# Editing a minibinder against a YfcL family protein

The target is a YfcL family protein from Pseudomonadota.

Target sequence: MSSTSSFIEYGEQLDQRLRDMERNVPEEQLFAYSYLMGHISLVTYEEGTDVAEFNLRMNEAIEQAFNVDRLSEDDKSLISHLWHQIKA

Starting binder: MDEEIIIKLINEAYYVISRFVNYFIRRAKEERIPVVEFLKRYGKKVLELLLERVEEIDPEDEEVKEELRDLIEDLKEDFEDIIEFLDELEEEEE

Here is the predicted structure of the unmutated complex.
């Protein structure tokens, strides 16, 4: 049985991957990175069991956030692309 | 370790806040709107999660729980100050 620590470790790996990637991106993309980091931090420290559950919660969180945040279509596209690029 | 997890989330919340504030300062006004919207929701969710986690800590560790509650209150006050400042600045720049 996967433990809460593997759920948290996955989230921390995603966060670290975004921190590594952002060092080489244009400033205008940094909002999308920070937006994902915020969502990852919230999911990481909820109770969960495995990578599949983490990704499901992330998909739900991003979908709900896109419904309430006034994001440009460019921001939505970049956020979605980044999420799909880093997730397992 | 619930205590370690709570501290990690507090630290990550400050990191996330600082990133959004720095972005807000450097960007044109229209690009700042989603920053404020996200910070309001993020702050509420973080505080709710933190308080739930503190209440799950063993009652015998009341001194630790009280220290963590103090840290959470500091974070709450910082969120409130930052949001109020950003809301006032956004409105005046119209």
């Amino acid at each position: 049985m996967s433990s809460t620590s593997s759920f948290i470790e996955y989230g921390e790996q995603l966060d670290q991957r975004l921190r590594d990637m952002e060092r080489n991106v244009p400033e205008e993309q940094l909002f999308a990175y920070s937006y994902l980091m915020g969502h990852i931090s919230l999911v990481t420290y909820e109770e969960g069991t495995d990578v599949a559950e983490f990704n499901l919660r992330m998909n739900e969180a991003i979908e709900q956030a896109f419904n309430v945040d006034r994001l440009s279509e460019d921001d939505k596209s970049l956020i979605s692309h980044l999420w799909h690029q880093i997730k397992a | 370790m619930d205590e370690e997890i709570i501290i990690k989330l507090i630290n990550e919340a400050y990191y996330v806040i600082s990133r959004f504030v720095n972005y807000f300062i450097r960007r044109a006004k229209e690009e700042r709107i989603p920053v404020v919207e996200f910070l309001k929701r993020y702050g509420k969710k973080v505080l709710e999660l933190l308080l739930e986690r503190v209440e799950e800590i063993d009652p015998e560790d009341e001194e630790v729980k009280e220290e963590l509650r103090d840290l959470i209150e500091d974070l709450k006050e910082d969120f409130e100050d930052i949001i109020e400042f950003l809301d006032e600045l956004e409105e005046e720049e119209e």

All structures and effects described here come from computer prediction rather than measurement.

## p.Tyr15Trp, p.Phe20Gln and p.Lys45Ile

Problem: Is predicted binding better after these edits to the starting binder?

Solution: No, it is far worse, so the starting binder remains the template, our best design so far. In its first helix, Tyr15 rests on target Arg19 and Phe20 on target Phe31, Ser34 and Tyr35. In its second, Lys45 touches target Leu42. The mutant cannot be placed reliably, so its contacts offer no explanation.

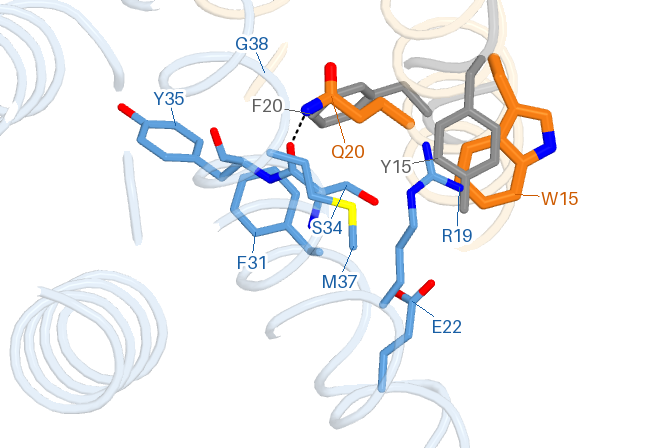
Binder edits p.Phe20Gln and p.Tyr15Trp near target Arg19, Phe31 and Tyr35, with old side chains gray, new ones orange and target residues blue. In every panel, a dashed line is a polar contact in that particular model; the discussion ignores those that don't recur across predictions.

## p.Ile5Gln and p.Pro34Lys

Problem: Would you expect this pair to loosen the binder's hold?

Solution: No, the predicted hold tightens, and this mutant becomes the template. In the second helix, Pro34 touches only target Leu71. Lys34 keeps that contact, reaches target Phe31 and forms a salt bridge with target Asp75. In the first helix, Gln5 retains the contact with target Tyr45 but gives up target Ile8. The new charge pair plausibly helps, though neither edit is tested alone.

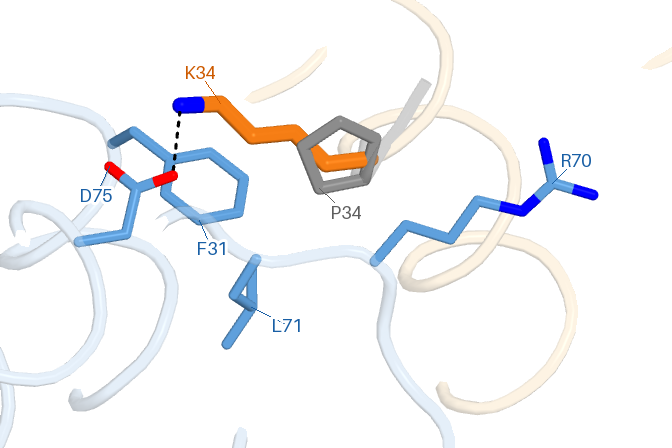
Binder edit p.Pro34Lys with target Phe31, Leu71 and Asp75.

## p.Glu37Arg and p.Tyr42Phe

Problem: These edits would impair recognition of the target. True?

Solution: Not true; predicted recognition stays about steady, and the template is kept. Binder Glu37 pairs with target Arg70, whereas Arg37 puts like charges together. Binder Phe42 still sits against target Gly38 and Leu42, but lacks the hydroxyl that hydrogen-bonds to target Ser41. Neither polar interaction appears essential.

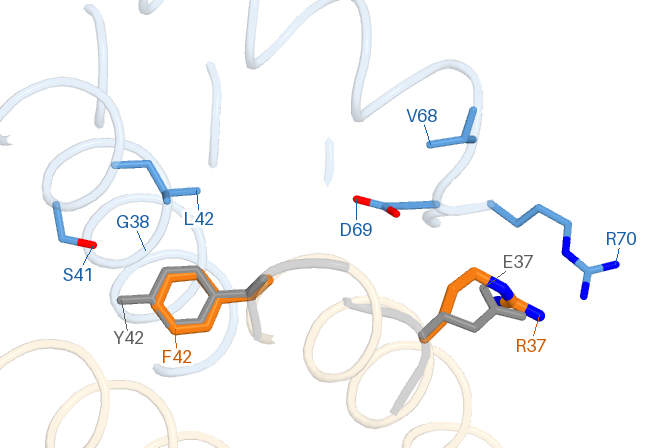
Binder edits p.Tyr42Phe and p.Glu37Arg with target Ser41, Leu42 and Arg70.

## p.Arg19Ile and p.Tyr42Asn

Problem: Does this mutant bind better, or not?

Solution: Not. It is predicted to be worse, and the template stands. Binder Arg19 makes a salt bridge to target Glu22 and a hydrogen bond to target Ser34; Ile19 merely touches target Leu30 and Ser34. Binder Asn42 hydrogen-bonds to the backbone of target Gly38 but no longer covers target Leu42. Since phenylalanine is tolerated here, losing the ring may matter.

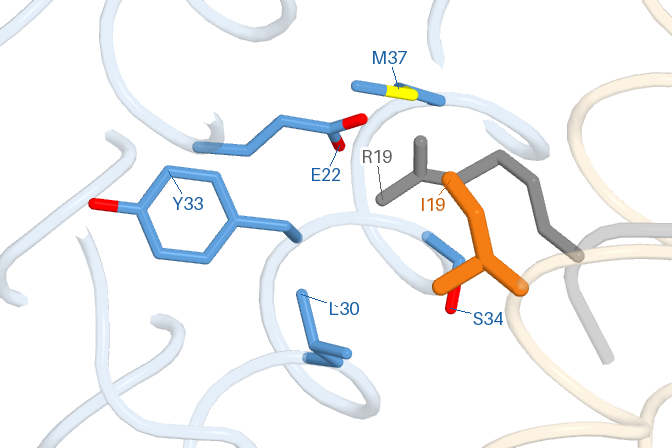
Binder edit p.Arg19Ile with target Glu22, Leu30 and Ser34.

## p.Glu12Lys and p.Asn22Arg

Problem: Should these first-helix edits weaken the grip?

Solution: No, the modelled grip strengthens, giving a new template. Binder Glu12 pairs with target Arg19 but lies close to negative target Asp15. Lys12 reverses this, bridging to Asp15 despite the nearby arginine, and also leans on target Ser41 and Tyr45. Binder Arg22 reaches target Leu30, where Asn22 has no steady partner. The longer side chains may both contribute.

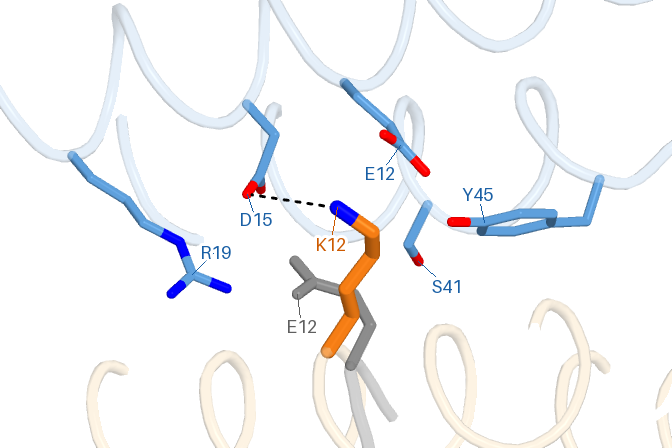
Binder edit p.Glu12Lys with target Asp15, Arg19, Ser41 and Tyr45.

## p.Arg19Leu, p.Arg41Lys and p.Glu56Arg

Problem: This combination would harm recognition. True?

Solution: True, predicted recognition suffers badly, and the template is unchanged. Binder Leu19 trades the salt bridge with target Glu22 for contact with target His39, suggesting that the binder has shifted. Binder Lys41 loses arginine's contacts with target Val68 and Asp69. Binder position 56, previously unengaged, now brings a positive charge near target Arg19. Any of these could be costly.

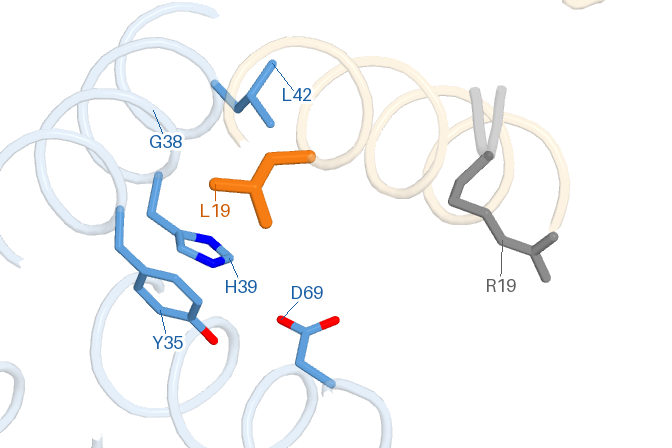
Binder edit p.Arg19Leu, with the old binder overlaid on the new pose, near target Tyr35, His39 and Leu42.

## p.Leu9Lys and p.Phe20Leu

Problem: Does binding improve with this pair?

Solution: No, the prediction is much worse, so the template stays. Binder Leu9 nestles against target Ser41 and Tyr45, while Lys9 keeps only the tyrosine. Binder Gln5 and Lys12 also lose that ring. Binder Leu20 touches target Phe31 and Ser34 just as Phe20 does, so suspicion falls on the charge introduced at position 9.

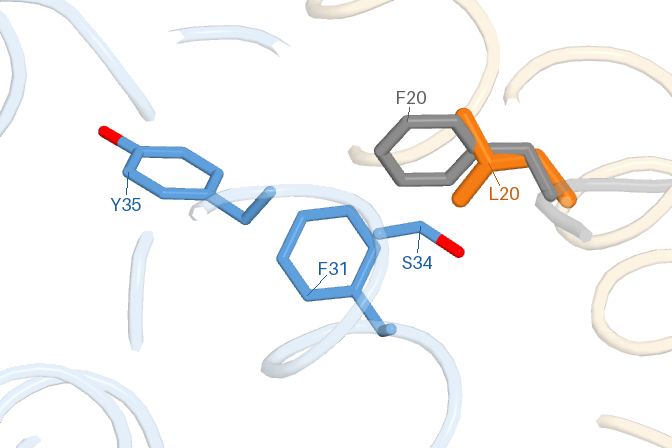
Binder edit p.Phe20Leu with target Phe31, Ser34 and Tyr35.

## p.Tyr23Ile and p.Glu37Gln

Problem: Would you expect a looser hold after these edits?

Solution: Yes, it loosens in the model, and the template is retained. Binder Tyr23 spreads across target Glu28, Leu30 and Phe31, but the smaller Ile23 reaches only Leu30. Binder Glu37 has no steady partner in this template, and Gln37 just grazes target Arg70. Reduced coverage at position 23 seems the likelier cause.

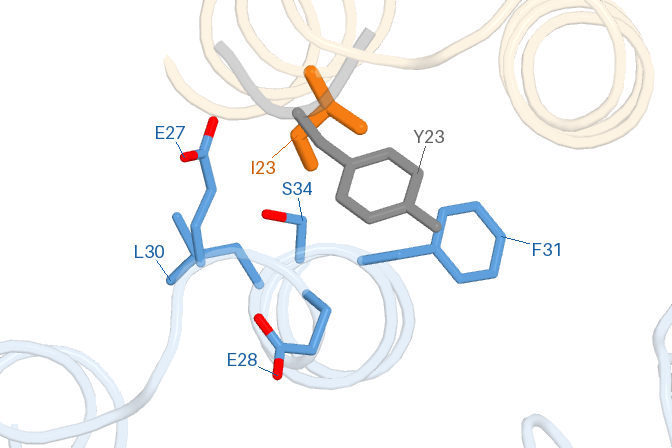
Binder edit p.Tyr23Ile with target Glu28, Leu30 and Phe31.

## p.Met1Trp, p.Gln5Met and p.Tyr15Gln

Problem: These edits would impair recognition. True?

Solution: True, predicted recognition drops sharply, leaving the template in place. Binder Trp1 and Met5 both keep contact with target Tyr45, and Met5 adds target Ile8. Binder Tyr15 lies against target Arg19 and Met37 and hydrogen-bonds to target Glu22. Gln15 offers only a hydrogen bond to target Arg19, perhaps a poor substitute for a broad ring.

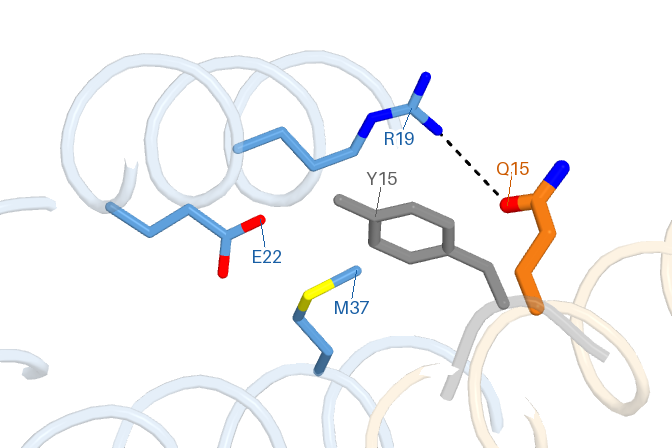
Binder edit p.Tyr15Gln with target Arg19, Glu22 and Met37.

## p.Tyr15Glu and p.Phe38Leu

Problem: Is binding better here, or not?

Solution: Not. It is computed to be worse, and the template carries on. Binder Glu15 forms a salt bridge with target Arg19 but abandons target Glu22 and Met37. In the second helix, Leu38 keeps phenylalanine's contact with target Tyr35, exchanging target His39 for Phe31 and Asp69. The new charge pair apparently cannot offset replacing these aromatic side chains.

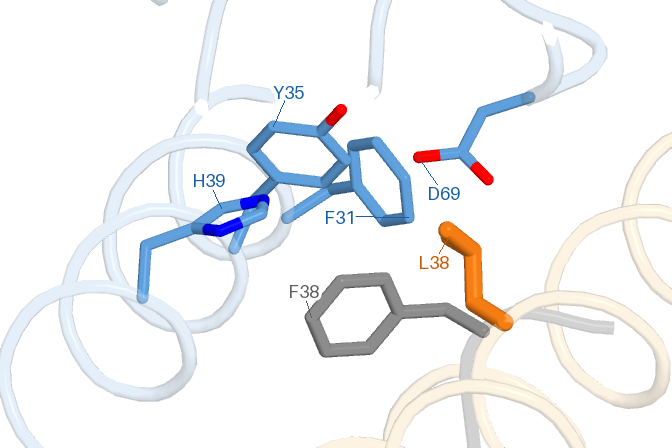
Binder edit p.Phe38Leu with target Phe31, Tyr35, His39 and Asp69.

## p.Met1Ala, p.Phe20Gln and p.Arg26Gln

Problem: Should this mutant hold the target more loosely?

Solution: Yes, far more loosely by prediction, so the template remains. Binder Met1 normally touches target Tyr45, Phe20 meets target Phe31 and Ser34, and Arg26 pairs with target Glu27. No dependable arrangement emerges for the mutant. Both mutants carrying Gln20 share this fate, hinting that a polar amide suits the surface around target Phe31 poorly.

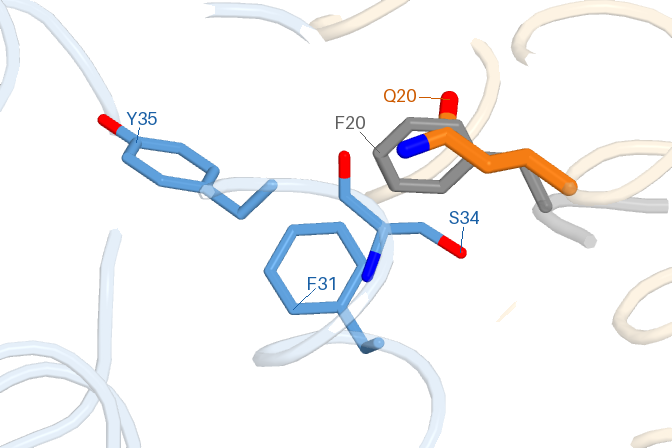
Binder edit p.Phe20Gln with target Phe31, Ser34 and Tyr35.

## p.Lys8Ala, p.Tyr15Lys and p.Arg26Asn

Problem: Recognition would suffer from these edits. True?

Solution: True, modelled recognition declines, and we keep the template. Binder Lys8 only brushes target Glu12 and Tyr45, and Ala8 sits against the latter. Binder Lys15 holds none of tyrosine's partners, while Asn26 loses the salt bridge to target Glu27. Losing the ring at position 15 is again a plausible cause.

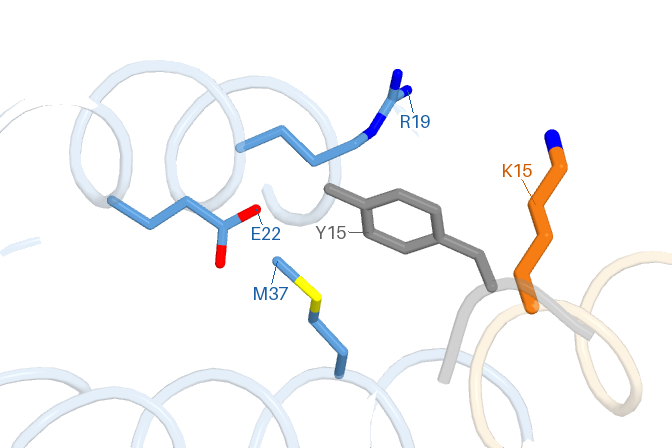
Binder edit p.Tyr15Lys with target Arg19, Glu22 and Met37.

## p.Arg26Gln and p.Arg27His

Problem: Does binding get better with this pair?

Solution: Not better; it is predicted to be about the same, and the template stays. Binder Gln26 still touches target Glu27, without the salt bridge. In the adjoining binder loop, Arg27 contacts target Glu28, while His27 contacts target Glu27. These positive charges seem dispensable, which makes Gln26 a weaker suspect in its earlier mutant.

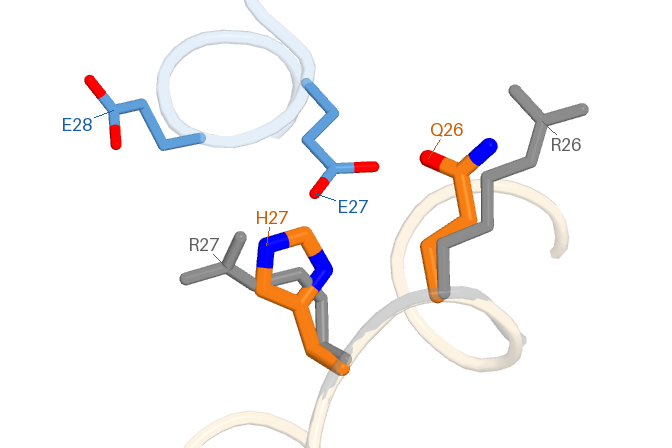
Binder edits p.Arg27His and p.Arg26Gln with target Glu27 and Glu28.

## p.Tyr15Ala and p.Lys45Tyr

Problem: Would you expect these edits to relax the grip?

Solution: Yes, the computed grip weakens, and the template stands. Binder Ala15 makes no lasting contact, probably being too short to reach target Arg19, Glu22 or Met37. Binder Tyr45 rests on target Leu42 as lysine does, gaining no new partner. The clearer loss is at position 15.

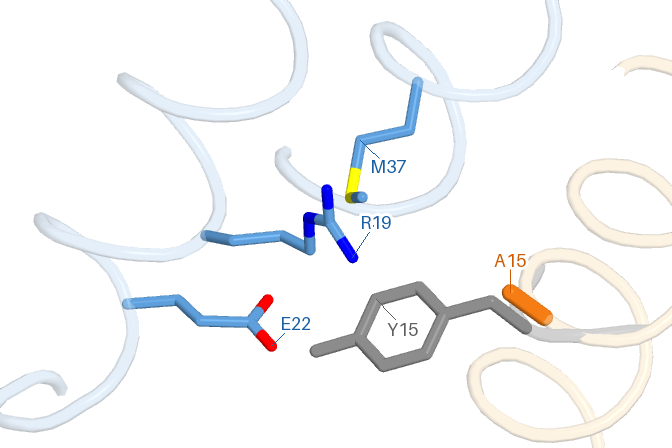
Binder edit p.Tyr15Ala with target Arg19, Glu22 and Met37.

## p.Lys8Glu and p.Tyr23Phe

Problem: This pair would impair recognition. True?

Solution: True, recognition is predicted to worsen, so the template is kept. Binder Phe23 preserves tyrosine's contacts with target Glu28, Leu30 and Phe31, and Glu8 touches target Tyr45. Binder Lys34 slips off target Leu71, but the contacts do not clearly explain the decline. The missing hydroxyl or the added negative charge could be responsible.

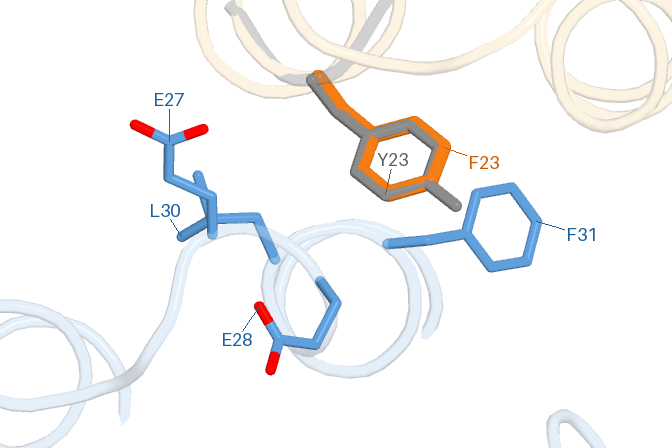
Binder edit p.Tyr23Phe with target Glu28, Leu30 and Phe31.

## p.Phe20Leu, p.Val35Ala and p.Lys45Glu

Problem: Is binding better after these edits, or not?

Solution: Better, yes, according to the prediction, and this becomes the template. Binder Leu20 keeps target Phe31 and Ser34, Ala35 largely withdraws from target Phe31, and Glu45 still touches target Leu42. Meanwhile, binder Phe38 gains target Phe31 and binder Arg41 hydrogen-bonds to target His39. Smaller side chains may let the helices settle differently, though no edit can be credited alone. Leu20's presence here also points to Lys9 as the earlier liability.

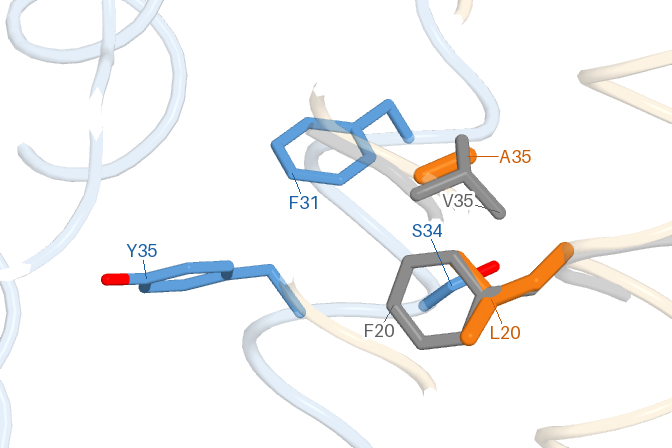
Binder edits p.Phe20Leu and p.Val35Ala with target Phe31, Ser34 and Tyr35.

## p.Tyr23Arg and p.Arg26Glu

Problem: Should this pair loosen the hold?

Solution: Yes, the predicted hold is much looser, and the template remains. Binder Arg23 keeps target Leu30 but loses target Glu28 and Phe31. Binder Glu26 turns a salt bridge with target Glu27 into a meeting of like charges. Repulsion may cost more than simply removing the charge, on top of the lost ring.

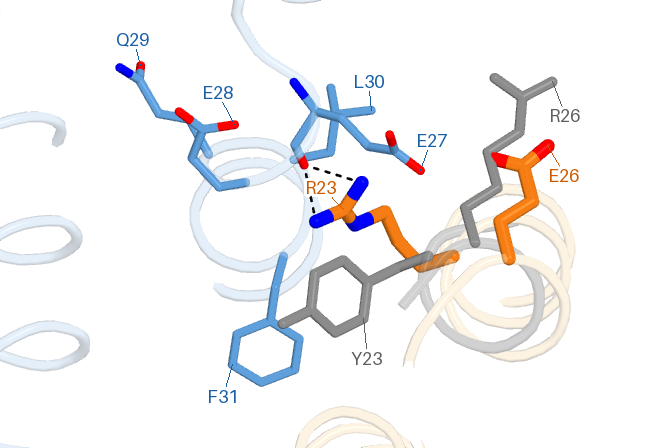
Binder edits p.Tyr23Arg and p.Arg26Glu with target Glu27, Glu28, Leu30 and Phe31.

## p.Asn11Asp and p.Arg19Leu

Problem: These edits would damage recognition. True?

Solution: Not true; modelled recognition is roughly unchanged, and the template stays. Binder Leu19 loses the salt bridge to target Glu22 but lies against that residue and target Tyr33 and Ser34. Binder Asp11 bridges to target Arg19, where asparagine has no steady contact, and binder Arg22 now pairs with target Glu22. These gains may compensate, so arginine at binder position 19 looks replaceable in this setting.

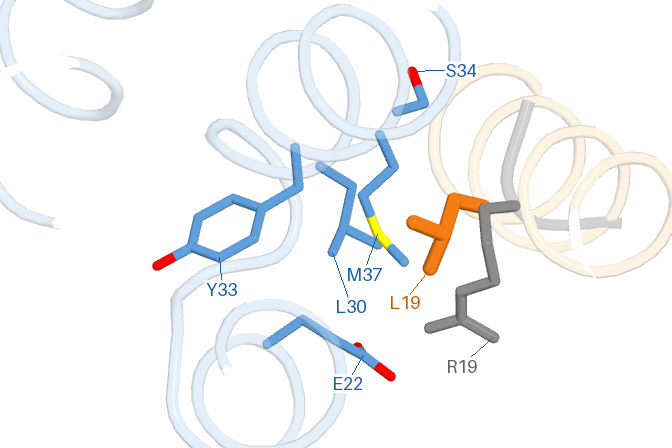
Binder edit p.Arg19Leu with target Glu22, Tyr33 and Ser34.

## What this target wants from a binder

The best design carries p.Ile5Gln, p.Glu12Lys, p.Phe20Leu, p.Asn22Arg, p.Pro34Lys, p.Val35Ala and p.Lys45Glu. Its interface is confidently modelled, and its predicted binding is far better than the starting binder's.

Final binder: MDEEQIIKLINKAYYVISRLVRYFIRRAKEERIKAVEFLKRYGKEVLELLLERVEEIDPEDEEVKEELRDLIEDLKEDFEDIIEFLDELEEEEE

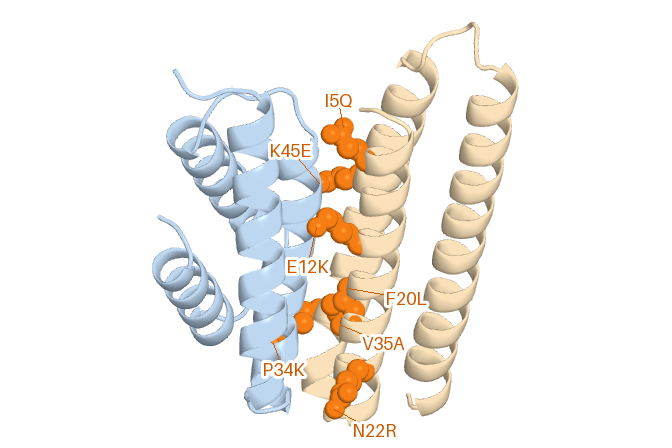
The final complex, with the target pale blue, the binder pale orange and side chains that differ from the start shown as orange spheres.

Because the edits come in groups, each preference is an inference. Along the binder's first helix, the predictions favor tyrosine at 15, against target Arg19, Glu22 and Met37, and at 23, across target Glu28, Leu30 and Phe31. Every mutant replacing either fares worse. They also favor nonpolar side chains at 9, beside target Tyr45, and at 20, beside target Phe31. On the second helix, they favor keeping rings at 38, over target Tyr35 and His39, and at 42, over target Gly38 and Leu42.

Around this core, the predictions favor long, positive binder side chains near target acids: Lys12 by Asp15, Arg22 by Glu27, Lys34 by Asp75 and Arg41 by Asp69. Binder positions 19, 26, 27 and 37 appear more forgiving. The predictions argue against lysine at 9, glutamine at 20, a negative charge at 26 facing target Glu27, and giving up a well-seated ring just to gain a salt bridge.